Designing a nanobody against MinC

Target, the septum site-determining protein MinC from Pseudomonadota (possibly a single domain): AASGGLMLKAPLRSGKAIVHPDGDVIVLGSVASGSEIIAAGSIHVYGTLRGRASAGALGNRGARIFCRKNEAELLAVDGWYVTAEEMEGVSRGKPVQAFLDGDALRVSTLS

Starting nanobody: QVQLQESGGGLVQAGGSLRLSCAASGNTDSIYIMGWYRQAPGKEREFVAAIYSGGNTLYADSVKGRFTISRDNAKNTVYLQMNSLKPEDTAVYYCASKGKPYWGQGTQVTVSS

Folding the sequences together gives this model.
Amino acid sequence: AASGGLMLKAPLRSGKAIVHPDGDVIVLGSVASGSEIIAAGSIHVYGTLRGRASAGALGNRGARIFCRKNEAELLAVDGWYVTAEEMEGVSRGKPVQAFLDGDALRVSTLS
Amino acid sequence: QVQLQESGGGLVQAGGSLRLSCAASGNTDSIYIMGWYRQAPGKEREFVAAIYSGGNTLYADSVKGRFTISRDNAKNTVYLQMNSLKPEDTAVYYCASKGKPYWGQGTQVTVSS
Repeated sequence: AASGGLMLKAPLRSGKAIVHPDGDVIVLGSVASGSEIIAAGSIHVYGTLRGRASAGALGNRGARIFCRKNEAELLAVDGWYVTAEEMEGVSRGKPVQAFLDGDALRVSTLS
Repeated sequence: QVQLQESGGGLVQAGGSLRLSCAASGNTDSIYIMGWYRQAPGKEREFVAAIYSGGNTLYADSVKGRFTISRDNAKNTVYLQMNSLKPEDTAVYYCASKGKPYWGQGTQVTVSS
């Protein structure tokens, strides 16, 4: 379908949220603690992701979250989520993608 | 664990209103998303509305502008205010925590023409 992508050309600052029900969200920068991105499509963070990100929020199980450095409080795809406590050190601080593998959210490094 | 209890369903004439409640008990600190889904006979369960822990909300297009989801944190209760009801809204409405899925048993909403 026609792109409904939203590109933020600045960091997403603490206390701010993006709710984008029409497609992907691209952030050219970091995402602060206490912020939140909710997108119908995929989420791309070209920086450090510290807040919460929820991709595929209207049922797109194929959506993914990408970031250059994973310090997220929470990552979710289609409402399946993992918290910082559930993400082991292997994926923390690394470039990652998050995606559904069956009924489990998987976070793997991008190397 | 989390238990979810829906209430507030019933029979209402088209154009009318109902408010559904979903009381959560147990370890509710782990819930990121609370939402409402519905299932009409012979149809698949469909998303209606969600409220995220930060207060952001999301609605299905079919209910946008007519339904409002809200939360009372003191009561651990999520509400669905349904206005301008149509016969097509007839369904069993389920409260759910998405992601760590706990489901209620459902509450029937019937909208007569």

The site lies across several MinC strands, including residues E36, I38, S54 and Y81, and the nearby loops around A57 and D78. At the start, the binder's Y32 hydrogen-bonds to target E36 and packs against E36, R52, S54, L74 and Y81. The binder's CDR2 loop covers target V19, I38, A57 and L58, while its CDR3 runs along target residues 78 to 81 and reaches E86 on a helix.

All structures and binding effects here come from a computer model, and none is measured. Residues are numbered sequentially along each chain, with no antibody scheme. Every swap is in the binder, and each mutant is built on and compared with the incumbent, the best design so far.

1. Problem: What happens with T28I in CDR1 and G99N in CDR3? Solution: The pair is expected to help, and this mutant becomes the incumbent. Position 28 makes no lasting contact before or after. G99 had a backbone hydrogen bond with target G79, whereas N99 packs on target Y81 and bonds to its backbone. Binder L58 also picks up target P21, while binder S30 loses its bond to Y81. The asparagine is the likelier contributor, though neither swap is tested alone.

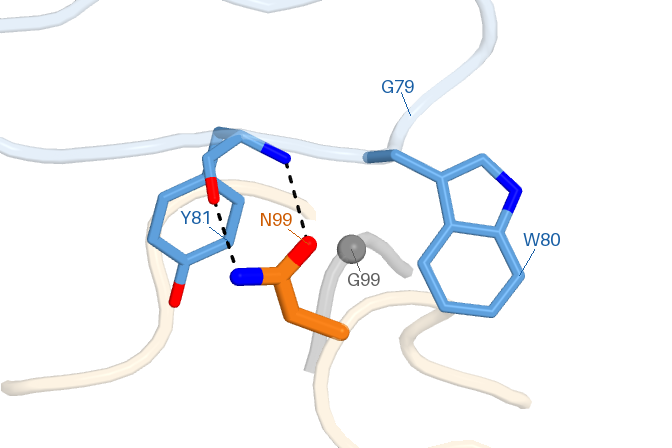
G99N beside target G79, W80 and Y81, with the old side chain gray, the new one orange and target residues blue. Dashes in these pictures mark polar contacts in a single prediction; a bond that most other predictions lack is treated as absent in the text.

2. Problem: How do Y52R in CDR2 and P101F in CDR3 fare? Solution: They bring a large predicted loss, and the incumbent stays. Y52 packed on target I38 and P101 on target W80, but the mutant cannot be placed reliably. A charged arginine may suit the nonpolar I38 poorly, or removing proline may reshape CDR3.

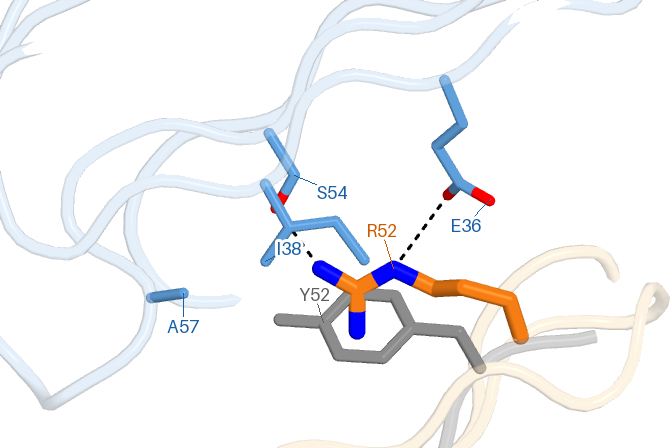
Y52R near target E36, I38, S54 and A57.

3. Problem: What if side chains shrink, with L58A in CDR2 and N99G in CDR3? Solution: The modelled interaction gets much weaker, so both are dropped. Binder L58 packed on target P21, A57 and L58, and alanine only grazes the last two. Glycine gives up the asparagine's bond and packing at target Y81. New contacts from binder Y52 to target S54 apparently cannot compensate.

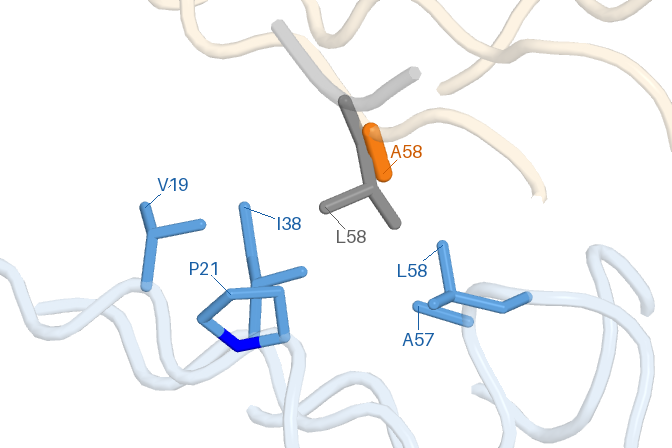
L58A facing target P21, A57 and L58.

4. Problem: What comes of I33R in CDR1 with G54I in CDR2? Solution: A predicted gain makes this the new incumbent. I33 simply packed on target G79. R33 keeps that contact, forms a salt bridge with target D78 and hydrogen-bonds to the backbones of A57 and D78. I54 packs on target E36, where glycine had no steady contact. Binder Y37, in the framework, now bonds to and packs on D78, while binder N56 loses its hold on V19 and E36, and binder L58 leaves P21. Arginine plausibly suits these acidic and backbone oxygens, but the two swaps share the credit.

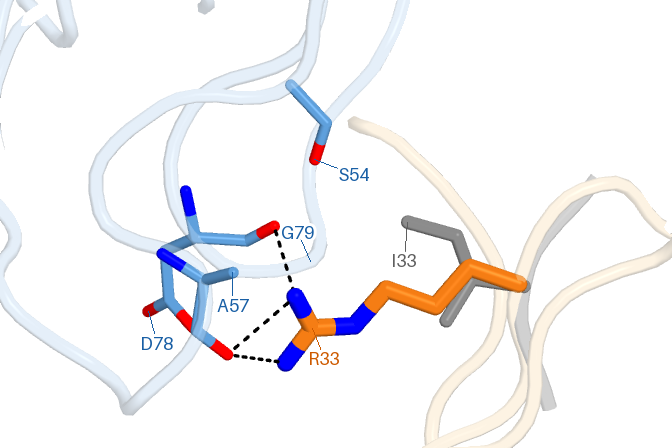
I33R among target S54, A57, D78 and G79.

5. Problem: What do Y32F in CDR1 and L58K in CDR2 do? Solution: They are expected to hurt badly and are discarded. No dependable binding geometry emerges. Phenylalanine lacks the hydroxyl that lets Y32 bond to target E36, and lysine puts a charge where leucine met the nonpolar target A57 and L58. Either could be responsible.

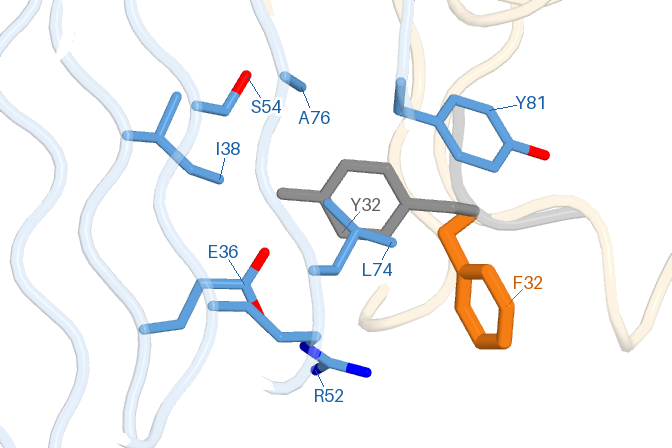
Y32F laid onto the earlier design's pose, near target E36, R52, L74 and Y81.

6. Problem: Do K100I and P101L, both in CDR3, change anything? Solution: Predicted binding is essentially unchanged, so the incumbent remains. Its CDR3 contacts have shifted since the start: K100 packs on target W80, and P101 has no regular partner. I100 keeps that packing, and L101 merely brushes target W80 and D103. The charge at 100 seems dispensable.

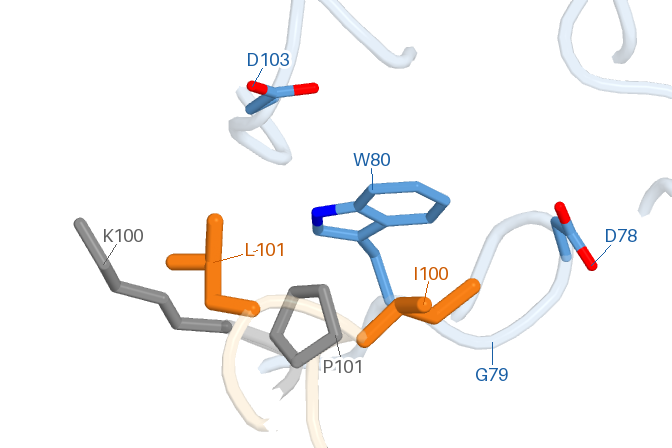
K100I and P101L near target W80 and D103, with the old binder laid onto the new pose.

7. Problem: And Y52P in CDR2 with P101K in CDR3? Solution: The predicted loss is severe, and neither swap is kept. In the incumbent, Y52 packs on target I38 and hydrogen-bonds to target S54, while the mutant's placement is uncertain. Proline has no hydroxyl and constrains the backbone. Since position 101 has just tolerated leucine, suspicion falls mainly on 52.

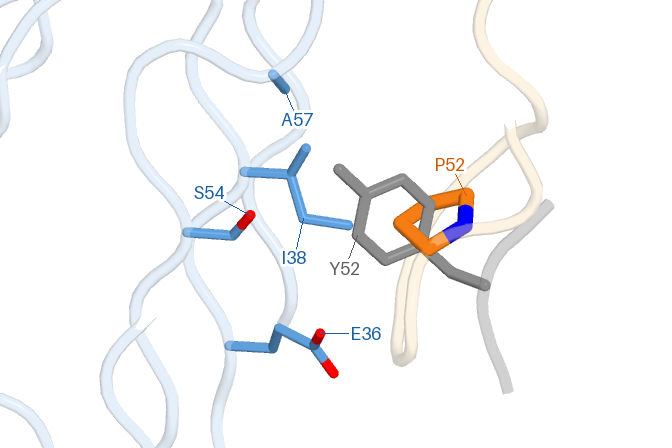
Y52P laid onto the earlier design's pose, near target E36, I38 and S54.

8. Problem: Where do Y32S in CDR1 and K98L in CDR3 lead? Solution: The modelled interaction weakens sharply, leaving the incumbent in place. The model settles on no clear pose. Serine has a hydroxyl but is probably too short to replace a ring spanning target E36 to Y81. Leucine also cannot form the salt bridge that K98 now makes with target E86.

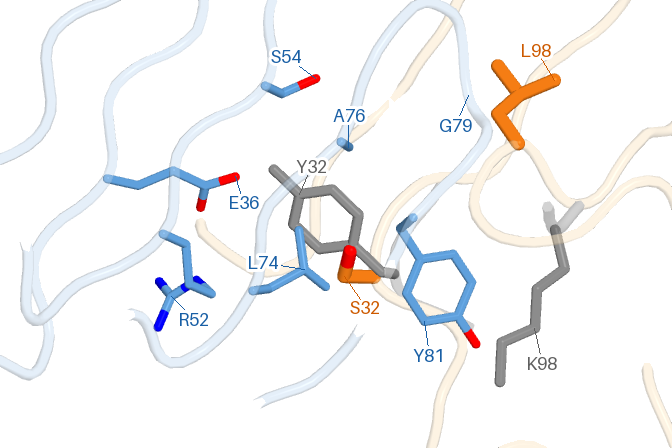
Y32S and K98L near target E36, R52, L74, G79 and Y81.

9. Problem: What about two acids, Y32D in CDR1 and S53E in CDR2? Solution: This mutant is set aside with a heavy predicted loss. Its position on MinC is unresolved. S53 had no steady contact to lose, whereas aspartate at 32 removes the ring and would bring a negative charge near target E36, where repulsion is plausible.

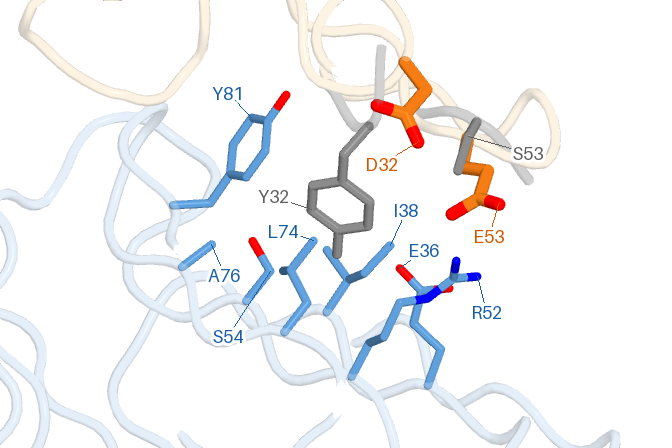
Y32D and S53E laid onto the earlier design's pose, near target E36, R52 and S54.

10. Problem: How does N56S in CDR2 combine with K98Y in CDR3? Solution: The combination is expected to hurt and is not kept. Serine, like asparagine, only skims target V19. Y98 packs on target G79 and Y81 but gives up the lysine's salt bridge to E86. Binder Y52 loses its bond to target S54, and binder Y37 its packing on D78, so the bulky ring may be unsettling the wider fit.

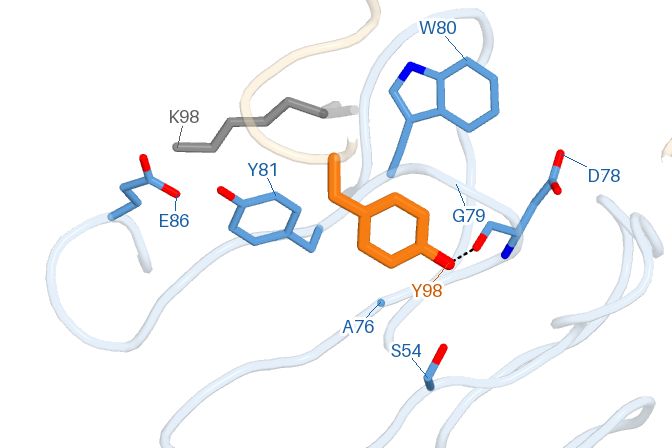
K98Y near target G79, Y81 and E86.

11. Problem: What follows from R33N in CDR1 and N99F in CDR3? Solution: Modelled binding gets far weaker, and the incumbent holds. There is no trustworthy pose to inspect. Asparagine is shorter than arginine and uncharged, so it cannot keep the salt bridge to target D78. Phenylalanine may also crowd the place where N99 now rests on target W80.

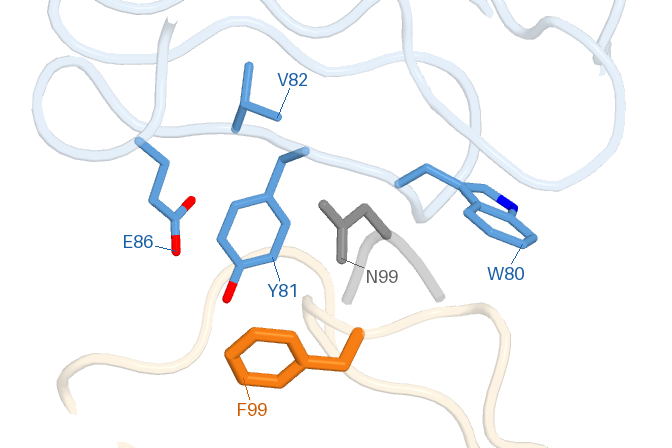
N99F laid onto the earlier design's pose, near target W80, Y81 and V82.

12. Problem: What is the effect of Y59K in CDR2 with K98R in CDR3? Solution: The prediction stays about level, and the swaps are not adopted. Either residue at 59 hardly reaches target L58. Arginine reproduces the lysine's packing on target Y81 and salt bridge with E86, as one long, positive side chain often can for another.

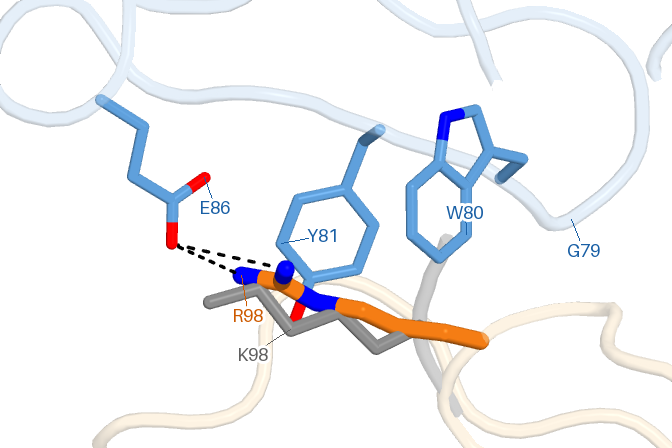
K98R beside target Y81 and E86.

13. Problem: How do Y52I in CDR2 and N99Y in CDR3 perform? Solution: A large predicted loss rules the pair out. Isoleucine still packs on target I38 but cannot hydrogen-bond to S54. Y99 packs on target W80, as N99 did. The missing bond may matter, though the contacts alone do not explain so large a drop.

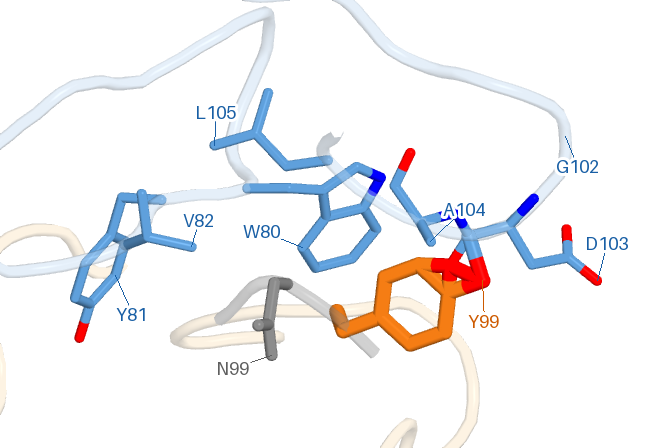
N99Y near target W80, Y81, V82 and D103.

14. Problem: What happens with Y59Q in CDR2 and P101A in CDR3? Solution: They are expected to make little difference, so the incumbent carries on. Q59, like the tyrosine, just grazes target L58, and A101 gains only a faint touch on target W80. Binder Y37 trades packing on target D78 for a bond to its backbone. Both swapped positions appear peripheral.

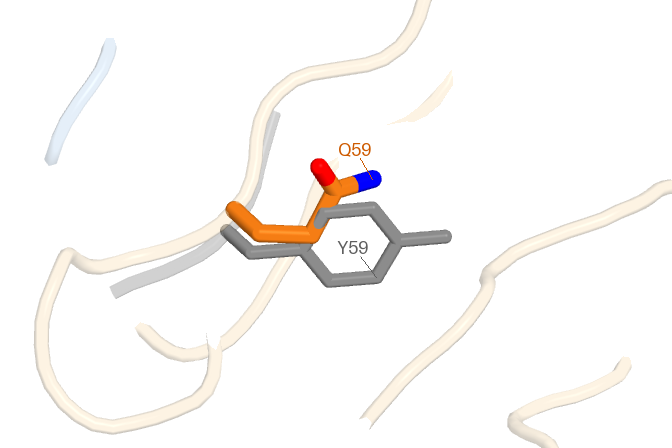
Y59Q, with no target residue close enough to be drawn.

15. Problem: What if Y32F in CDR1 is paired with L58Y in CDR2? Solution: The modelled interaction becomes much weaker, and the mutant is rejected. It finds no convincing pose. Losing the hydroxyl bond to target E36 is a suspect shared with mutant 5. Yet both also replace binder L58, and tyrosine may be too large against target A57 and L58.

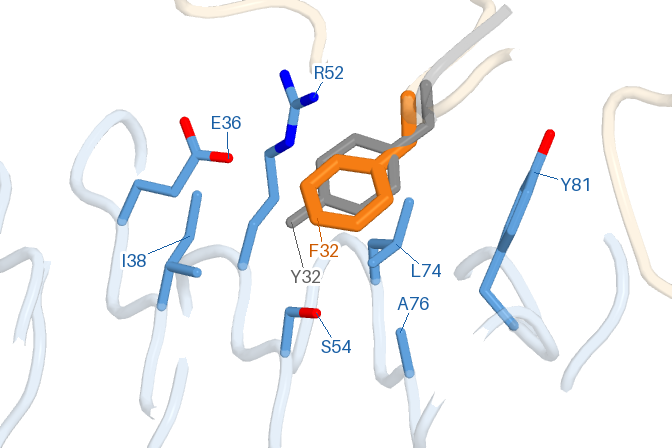
Y32F near target E36, R52, S54, L74 and Y81.

16. Problem: How do Y32K in CDR1 and N99Y in CDR3 turn out? Solution: They are expected to hurt greatly, so the incumbent stands. The binding mode is left undetermined. Lysine might pair with target E36, but it lacks the flat packing surface and would lie near the positive target R52. N99Y, replacing a small side chain on target W80, also accompanied the drop in mutant 13.

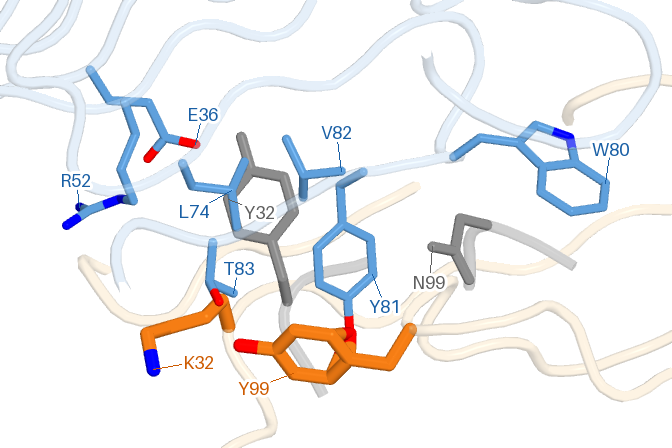
Y32K and N99Y near target E36, R52, W80 and Y81.

17. Problem: What results from N56V in CDR2 and K98G in CDR3? Solution: The modelled interaction gets stronger, and this mutant takes over as incumbent. Where asparagine scarcely met target V19, valine packs on both V19 and I38, a natural nonpolar match. G98 gives up the lysine's packing and E86 salt bridge but forms a backbone-to-backbone hydrogen bond with target Y81, perhaps because glycine lets the loop approach closely. Binder Y52 adds packing on target S54, and binder P101 on target D103. The salt bridge thus appears replaceable.

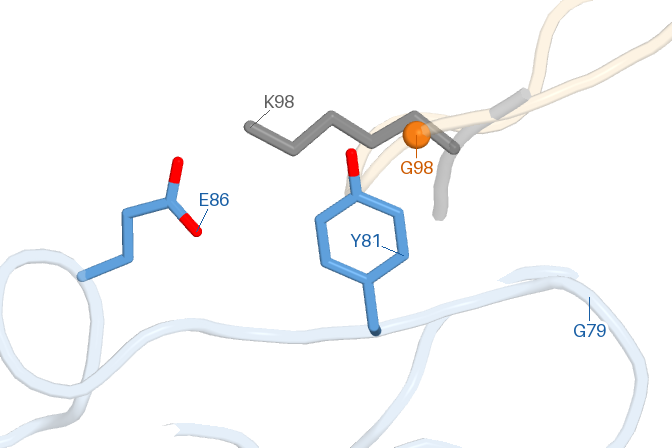
K98G beside target G79, Y81 and E86.

18. Problem: What do the reversions V56N in CDR2 and N99G in CDR3 do? Solution: The result is a predicted loss, and the incumbent is retained. N56 loses the valine's packing and only brushes target V19. G99 replaces the asparagine's light contacts with a backbone bond to target Y81, but binder G98 loses its own. The packing added by binder Y52 and P101 also disappears. This supports valine at 56 without isolating it.

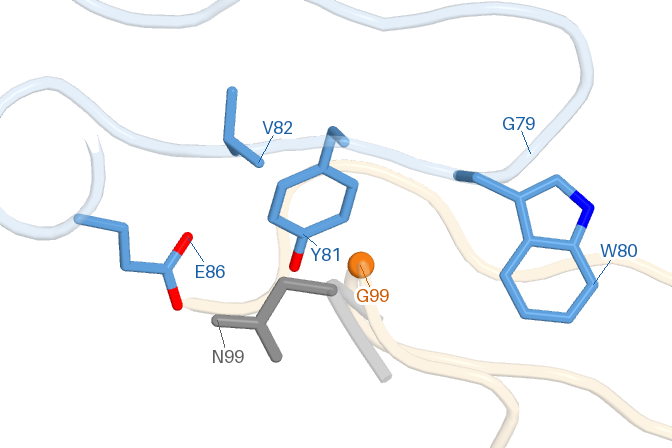
N99G near target G79, W80, Y81 and E86.

The best design is mutant 17, carrying T28I, I33R, G54I, N56V, K98G and G99N. It shows a large predicted gain over the start, with a confidently modelled interface.

Final nanobody: QVQLQESGGGLVQAGGSLRLSCAASGNIDSIYRMGWYRQAPGKEREFVAAIYSIGVTLYADSVKGRFTISRDNAKNTVYLQMNSLKPEDTAVYYCASGNKPYWGQGTQVTVSS

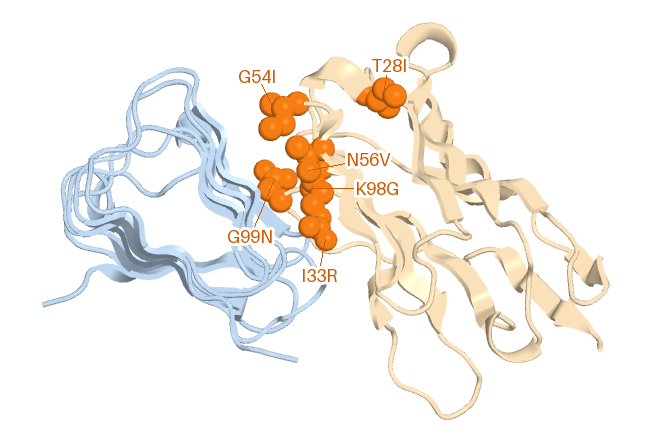
The final complex, with the target pale blue, the binder pale orange and side chains that differ from the start as orange spheres.

What does MinC want from a binder? Since the swaps came in pairs, preferences at single positions are inferences. The predictions favor tyrosine at binder 32, bonding to target E36 and packing across R52, S54, L74 and Y81, and arginine at 33, which joins binder Y37 in holding target D78. In CDR2 they favor tyrosine at 52 for target I38 and S54, isoleucine at 54 against E36, and medium-sized nonpolar side chains at 56 and 58: valine for target V19 and I38, leucine for target A57 and L58.

In CDR3 the predictions favor glycine at 98, bonded to the backbone of target Y81, with asparagine beside it. Binder A96 and W103 pack on target W80, and binder F47 on target L58 and G59. Binder positions 59, 100 and 101 look more permissive.

The swaps to avoid are those that accompanied large predicted losses: every tested replacement of binder Y32, Y52 or L58, asparagine in place of R33, and an aromatic ring at 99.